Q: The target is a DNA alkylation repair protein from Bacteroidales, possibly a single domain of it: MLRGGRLWGYLINLEKCSLDERLAMLTRYVPVLDNWAVCDSYCAHAKWMTRADKVALWAFLERWFDSEREFEVRFAVVVAMCYFLNEEWLDKVYERINSLYFGRIKSKYKTVKGKPKVAQQGTVQGAEPYYVRMGVAWLLATALAKFPDQTRAYVRSSNLPEDVVKLYVRKARESFRTRTVEAV

The starting antibody Fv, with its heavy (H:) and light (L:) chains each numbered sequentially, is: VH: EVQLVESGGGLVQPGGSLRLSCAASGFTHNDNNENWVRQAPGKGLEWVSYISYLALDIYYADSVKGRFTISRDNAKNSLYLQMNSLRAEDTAVYYCARFDYIENGDDVFVAMIYWGQGTLVTVSS VL: DIVMTQSPLSLPVTPGEPASISCRSSQSVVGAGDITYLDWYLQKPGQSPQLLIYLASNRFSGVPDRFSGSGSGTDFTLKISRVEAEDVGVYYCMQSVRGVTFGQGTRLEIK

A: All structures and effects here are computed predictions, with no experimental confirmation.

Q: Is the design with H:N33D and L:R98S predicted to bind more strongly?

A: No, it appears comparable, so the start remains the reference. H:N33 in CDR-H1 hydrogen-bonds to the backbone of target E174, whereas aspartate puts like charges together. The salt bridge from H:D31 to target K171 also goes, as does a slight touch of L:R98 on T180. These losses leave the unchanged outcome unexplained.

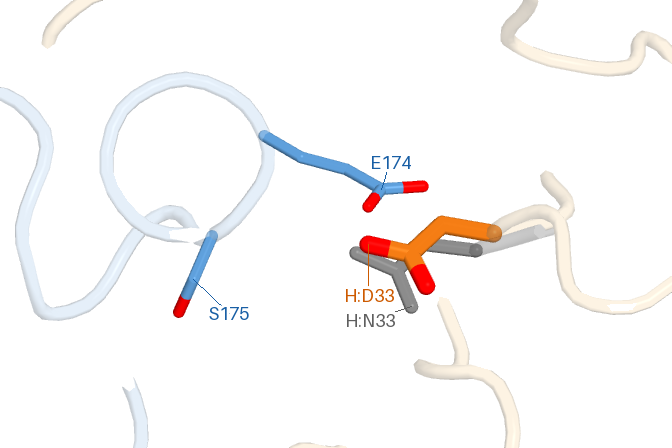
H:N33D beside target E174 and S175, with the old side chain gray, the new one orange and target residues blue. These views use one predicted model apiece and draw its polar contacts as dashes; only those that persist from model to model count as bonds in the text.

Q: Should H:H29P, L:I35V, L:S96D and L:G99L together be considered a downgrade?

A: No, a predicted upgrade, and this becomes the reference. In CDR-L3, L:D96 keeps serine's backbone hydrogen bond to target R179 and adds a salt bridge, while L:L99 packs against F176, which glycine only grazes. H:D107 also pairs with R173. Proline gives up histidine's contact with K115, and valine loosens the contact with R173. The added charge pairing and hydrophobic contact plausibly outweigh the losses, but no substitution is isolated.

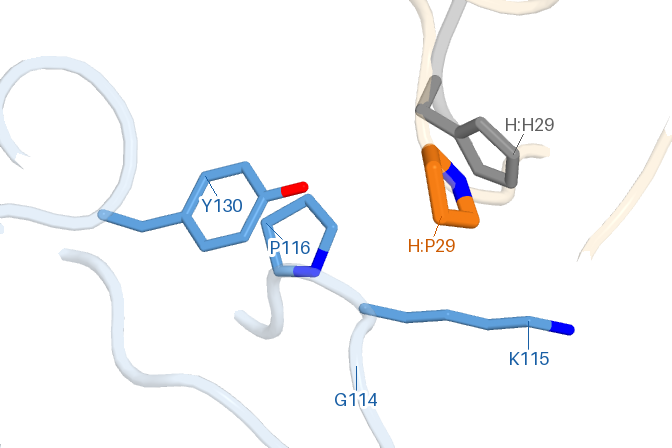
H:H29P with target G114, K115, P116 and Y130.

Q: Could H:F109D with L:L99I weaken the interaction?

A: Yes, the model suggests it does. H:F109 in CDR-H3 lies against target R173, but aspartate makes no lasting contact despite its complementary charge, and H:V108 loses its backbone hydrogen bond to that arginine. Isoleucine, which branches closer to the backbone than leucine, hardly reaches F176.

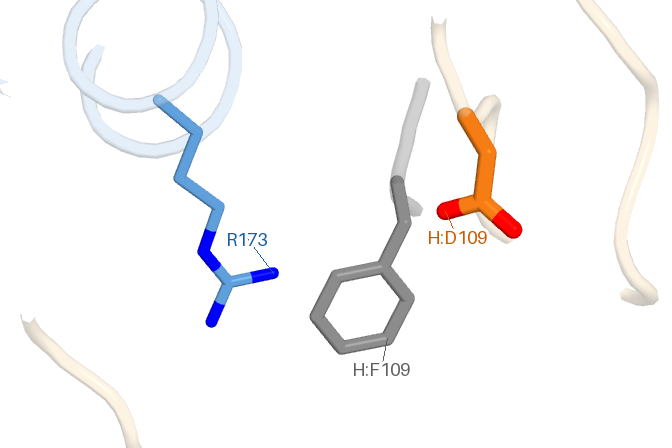
H:F109D with target R173.

Q: Do H:T28R and L:G31E hurt or help?

A: They are predicted to hurt greatly. H:T28 has no stable target contact, and L:G31 in CDR-L1 only brushes R179. With both replaced, the model cannot place the antibody reliably, so there are no new contacts to explain the drop.

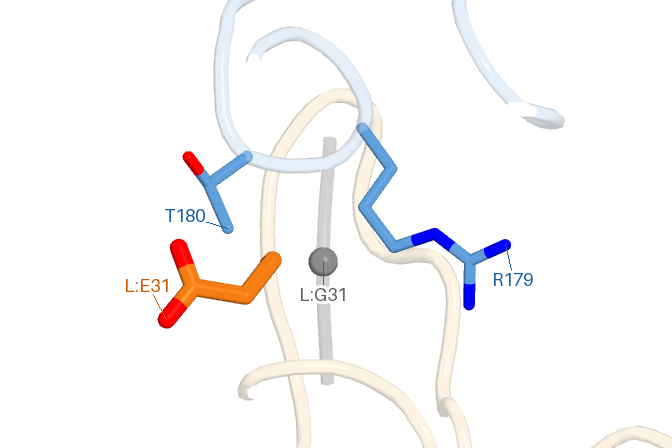
L:G31E with target R179 and T180.

Q: Are H:L56D, H:D106L, L:Y37V and L:D96H bad news for binding?

A: Yes, very bad news in the prediction. Valine loses the packing of L:Y37 against target R179, and histidine reduces the salt bridge there to a hydrogen bond. H:56 and H:106 make only glancing contacts before and after. CDR-H3 gains contacts with K166, but H:L54 leaves D40. A weaker hold on R179 may contribute, though four substitutions obscure the cause.

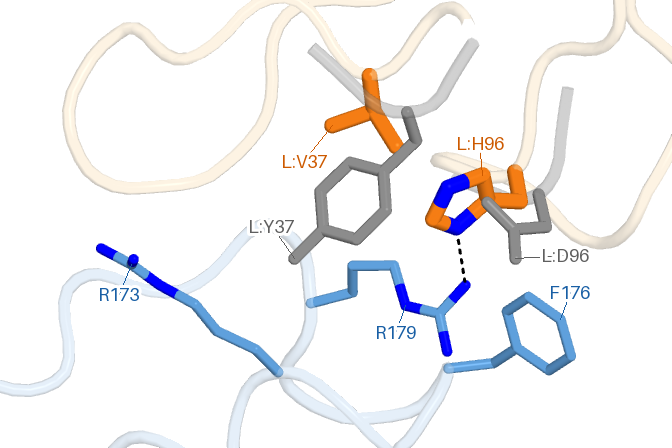
L:D96H and L:Y37V with target R173, F176 and R179.

Q: Is the design with H:P29H, H:D31N, H:V108T and L:L99G predicted to bind more strongly?

A: No, it appears to bind more weakly. Histidine regains target K115, and threonine preserves valine's contacts with R170 and R173. However, H:N31 trades a salt bridge to K171 for contact with W36, and glycine has no side chain to cover F176. Since the K171 bridge disappears without evident cost in the first design, exposing F176 is the likelier suspect.

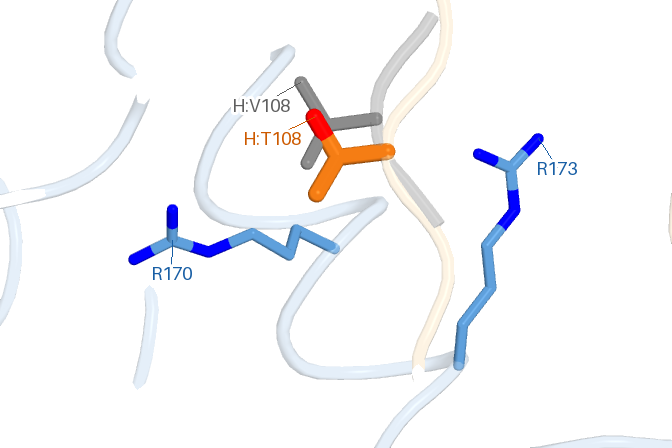
H:V108T with target R170 and R173.

Q: Is H:P29H with H:G105E a downgrade?

A: Probably, although the prediction is uncertain. Histidine again meets target K115, and neither residue at H:105 holds a target contact, so the contacts reveal no cause. Replacing proline or glycine might alter the loops' preferred shapes.

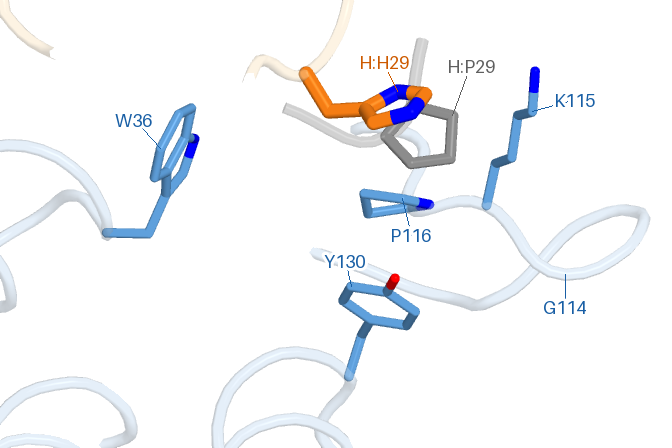
H:P29H with target W36, G114, K115, P116 and Y130.

Q: Could H:Y53I and L:G33L weaken the interaction?

A: Yes, they are expected to. H:Y53 in CDR-H2 rests against target W36, D40 and W138 and hydrogen-bonds to D40 and R74. Isoleucine, lacking both ring and hydroxyl, keeps only W36. Leucine at L:33 loses glycine's backbone hydrogen bond to E182. Either loss could matter.

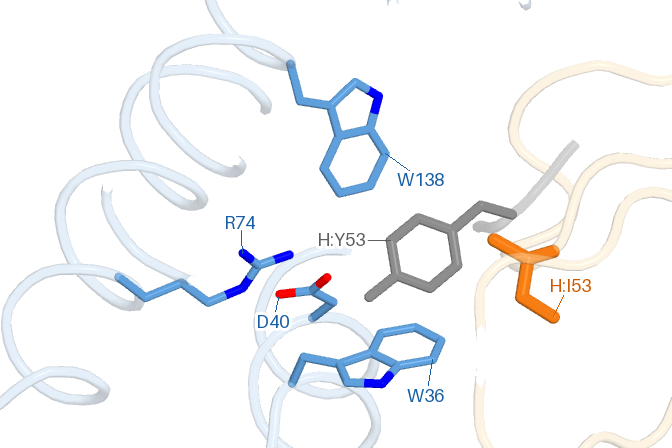
H:Y53I with target W36, D40, R74 and W138.

Q: Do H:L54K and L:D96W hurt or help?

A: They hurt substantially in the model. Lysine keeps leucine's contact with target W138 but trades D40 for M81, bringing a charge among hydrophobic side chains. Tryptophan lies against R179 and keeps the backbone bond, but cannot form a salt bridge. H:D107 and H:F109 also lose their hold on R173, so the damage may be spread across several sites.

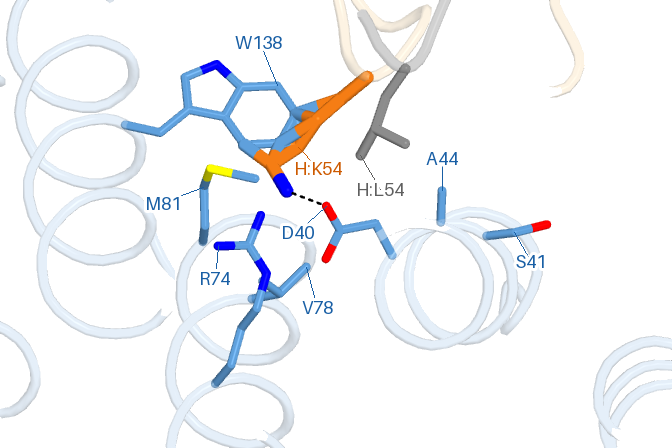
H:L54K with target D40, S41, A44, R74, V78, M81 and W138.

Q: Are H:D107N, H:F109P, L:D96T and L:R98N bad news?

A: No, they are predicted to be neither good nor bad, and the reference stands. Target R173 loses its salt bridge to H:107, packing with H:109 and hydrogen bond to H:V108, while gaining contact with L:V35. Threonine replaces the R179 salt bridge with a hydrogen bond, and L:98 stays clear of the target. These bridges and the H:F109 ring thus seem dispensable in this combination, which cautions against blaming earlier drops on them alone.

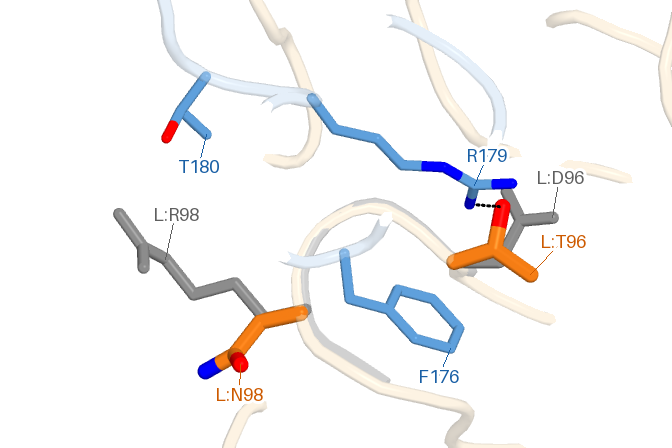
L:D96T and L:R98N with target F176, R179 and T180.

Q: Is the design with H:L56F and H:V110I predicted to bind more strongly?

A: Yes, it appears to, and it becomes the reference. Leucine at H:56 only skims target W138, whereas phenylalanine settles against A44 and C82, a largely nonpolar helical surface suited to a broad ring. Isoleucine in CDR-H3 keeps valine's contact with E174. The new packing is the likelier source of the gain, though the substitutions come together.

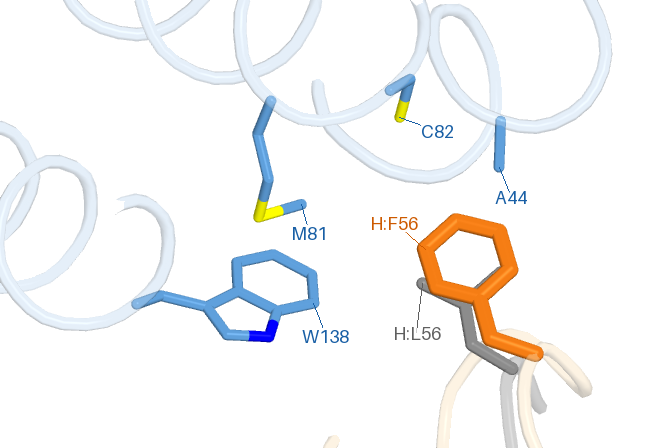
H:L56F with target A44, M81, C82 and W138.

Q: Should H:D57E, H:E103D, L:Y37T and L:L99T be considered a downgrade?

A: Yes, a predicted downgrade. The longer H:E57 keeps the salt bridge to target R177 and adds hydrogen bonds to S175 and the F176 backbone, while H:103 switches its salt bridge from K115 to K166. But L:T37 loses tyrosine's packing on R179 and hydrogen bond to the R173 backbone, and L:T99 scarcely meets F176. The extra polar contacts apparently cannot make up for the losses.

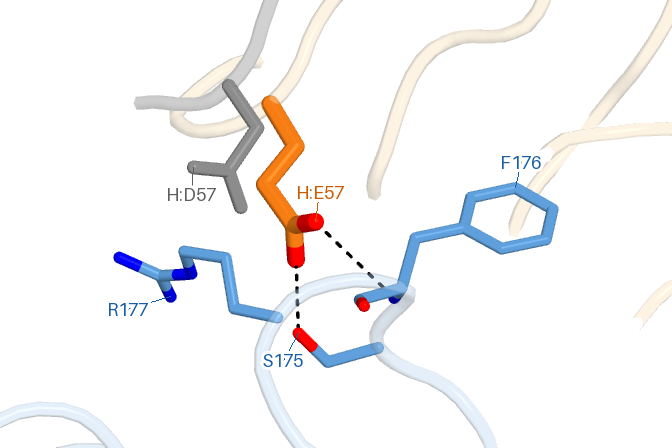
H:D57E with target S175, F176 and R177.

Q: Could H:Y50L and H:F56T weaken the interaction?

A: Yes, the prediction is weaker binding. Leucine at H:50 still contacts target F176, as tyrosine does, but the small, polar threonine leaves A44 and C82 uncovered. This supports a role for the H:56 ring, although losing tyrosine may also cost something.

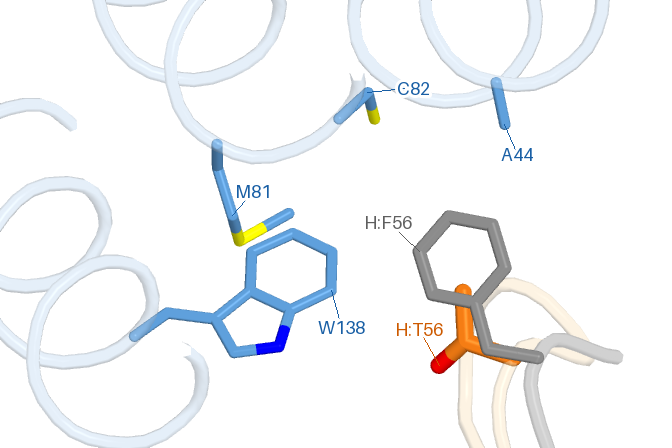
H:F56T with target A44, M81, C82 and W138.

Q: Do H:Y53V and H:L54K hurt or help?

A: They are predicted to hurt badly. Valine keeps only target W36, losing tyrosine's contacts with W138 and D40. Lysine forms a salt bridge with D40, but leaves A44 and sits near the like-charged R74. Both designs with H:K54 fall steeply, suggesting that this site prefers leucine even when lysine finds a partner.

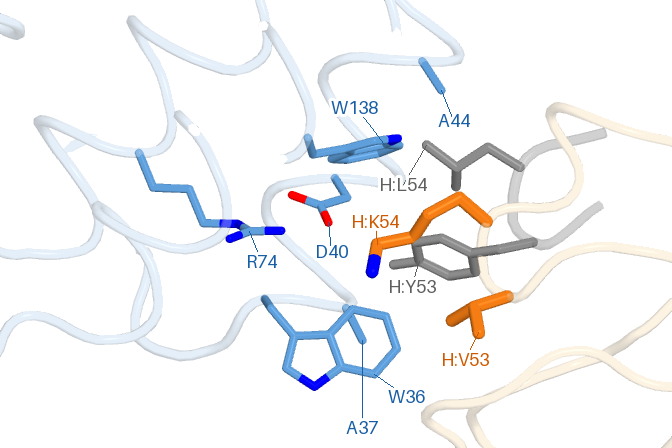
H:L54K and H:Y53V with target W36, A37, D40, A44, R74 and W138.

Q: Which design is best overall?

A: The one carrying H:H29P, H:L56F, H:V110I, L:I35V, L:S96D and L:G99L, which has a confidently modelled interface and is predicted to bind far better than the start: VH: EVQLVESGGGLVQPGGSLRLSCAASGFTPNDNNENWVRQAPGKGLEWVSYISYLAFDIYYADSVKGRFTISRDNAKNSLYLQMNSLRAEDTAVYYCARFDYIENGDDVFIAMIYWGQGTLVTVSS VL: DIVMTQSPLSLPVTPGEPASISCRSSQSVVGAGDVTYLDWYLQKPGQSPQLLIYLASNRFSGVPDRFSGSGSGTDFTLKISRVEAEDVGVYYCMQDVRLVTFGQGTRLEIK

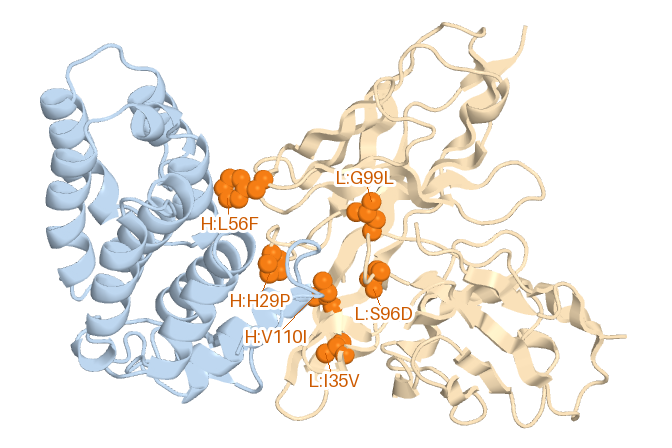
The final complex, with the target pale blue, the binder pale orange and side chains that differ from the start as orange spheres.

Q: What does this target want from a binder?

A: The predictions favor covering two regions, although every inference comes from combined substitutions. On the target helices bearing W36, D40, A44, C82 and W138, they favor tyrosine at H:53 for its ring and hydroxyl, leucine at H:54 and an aromatic ring at H:56.

Along target R173 to E182, they favor surrounding F176 with L:L99, H:Y50 and H:Y59, and keeping L:Y37 against R179. Acidic residues at H:57 and L:96 complement R177 and R179, though a small hydrogen-bonding residue can serve at L:96. L:A32 and L:G33 add backbone hydrogen bonds, while the CDR-H3 contacts with R173 seem more adaptable.

They disfavor lysine at H:54, smaller side chains at H:53, H:56 or L:37, glycine, isoleucine or threonine at L:99, and combinations that replace the CDR-L1 glycines with larger residues.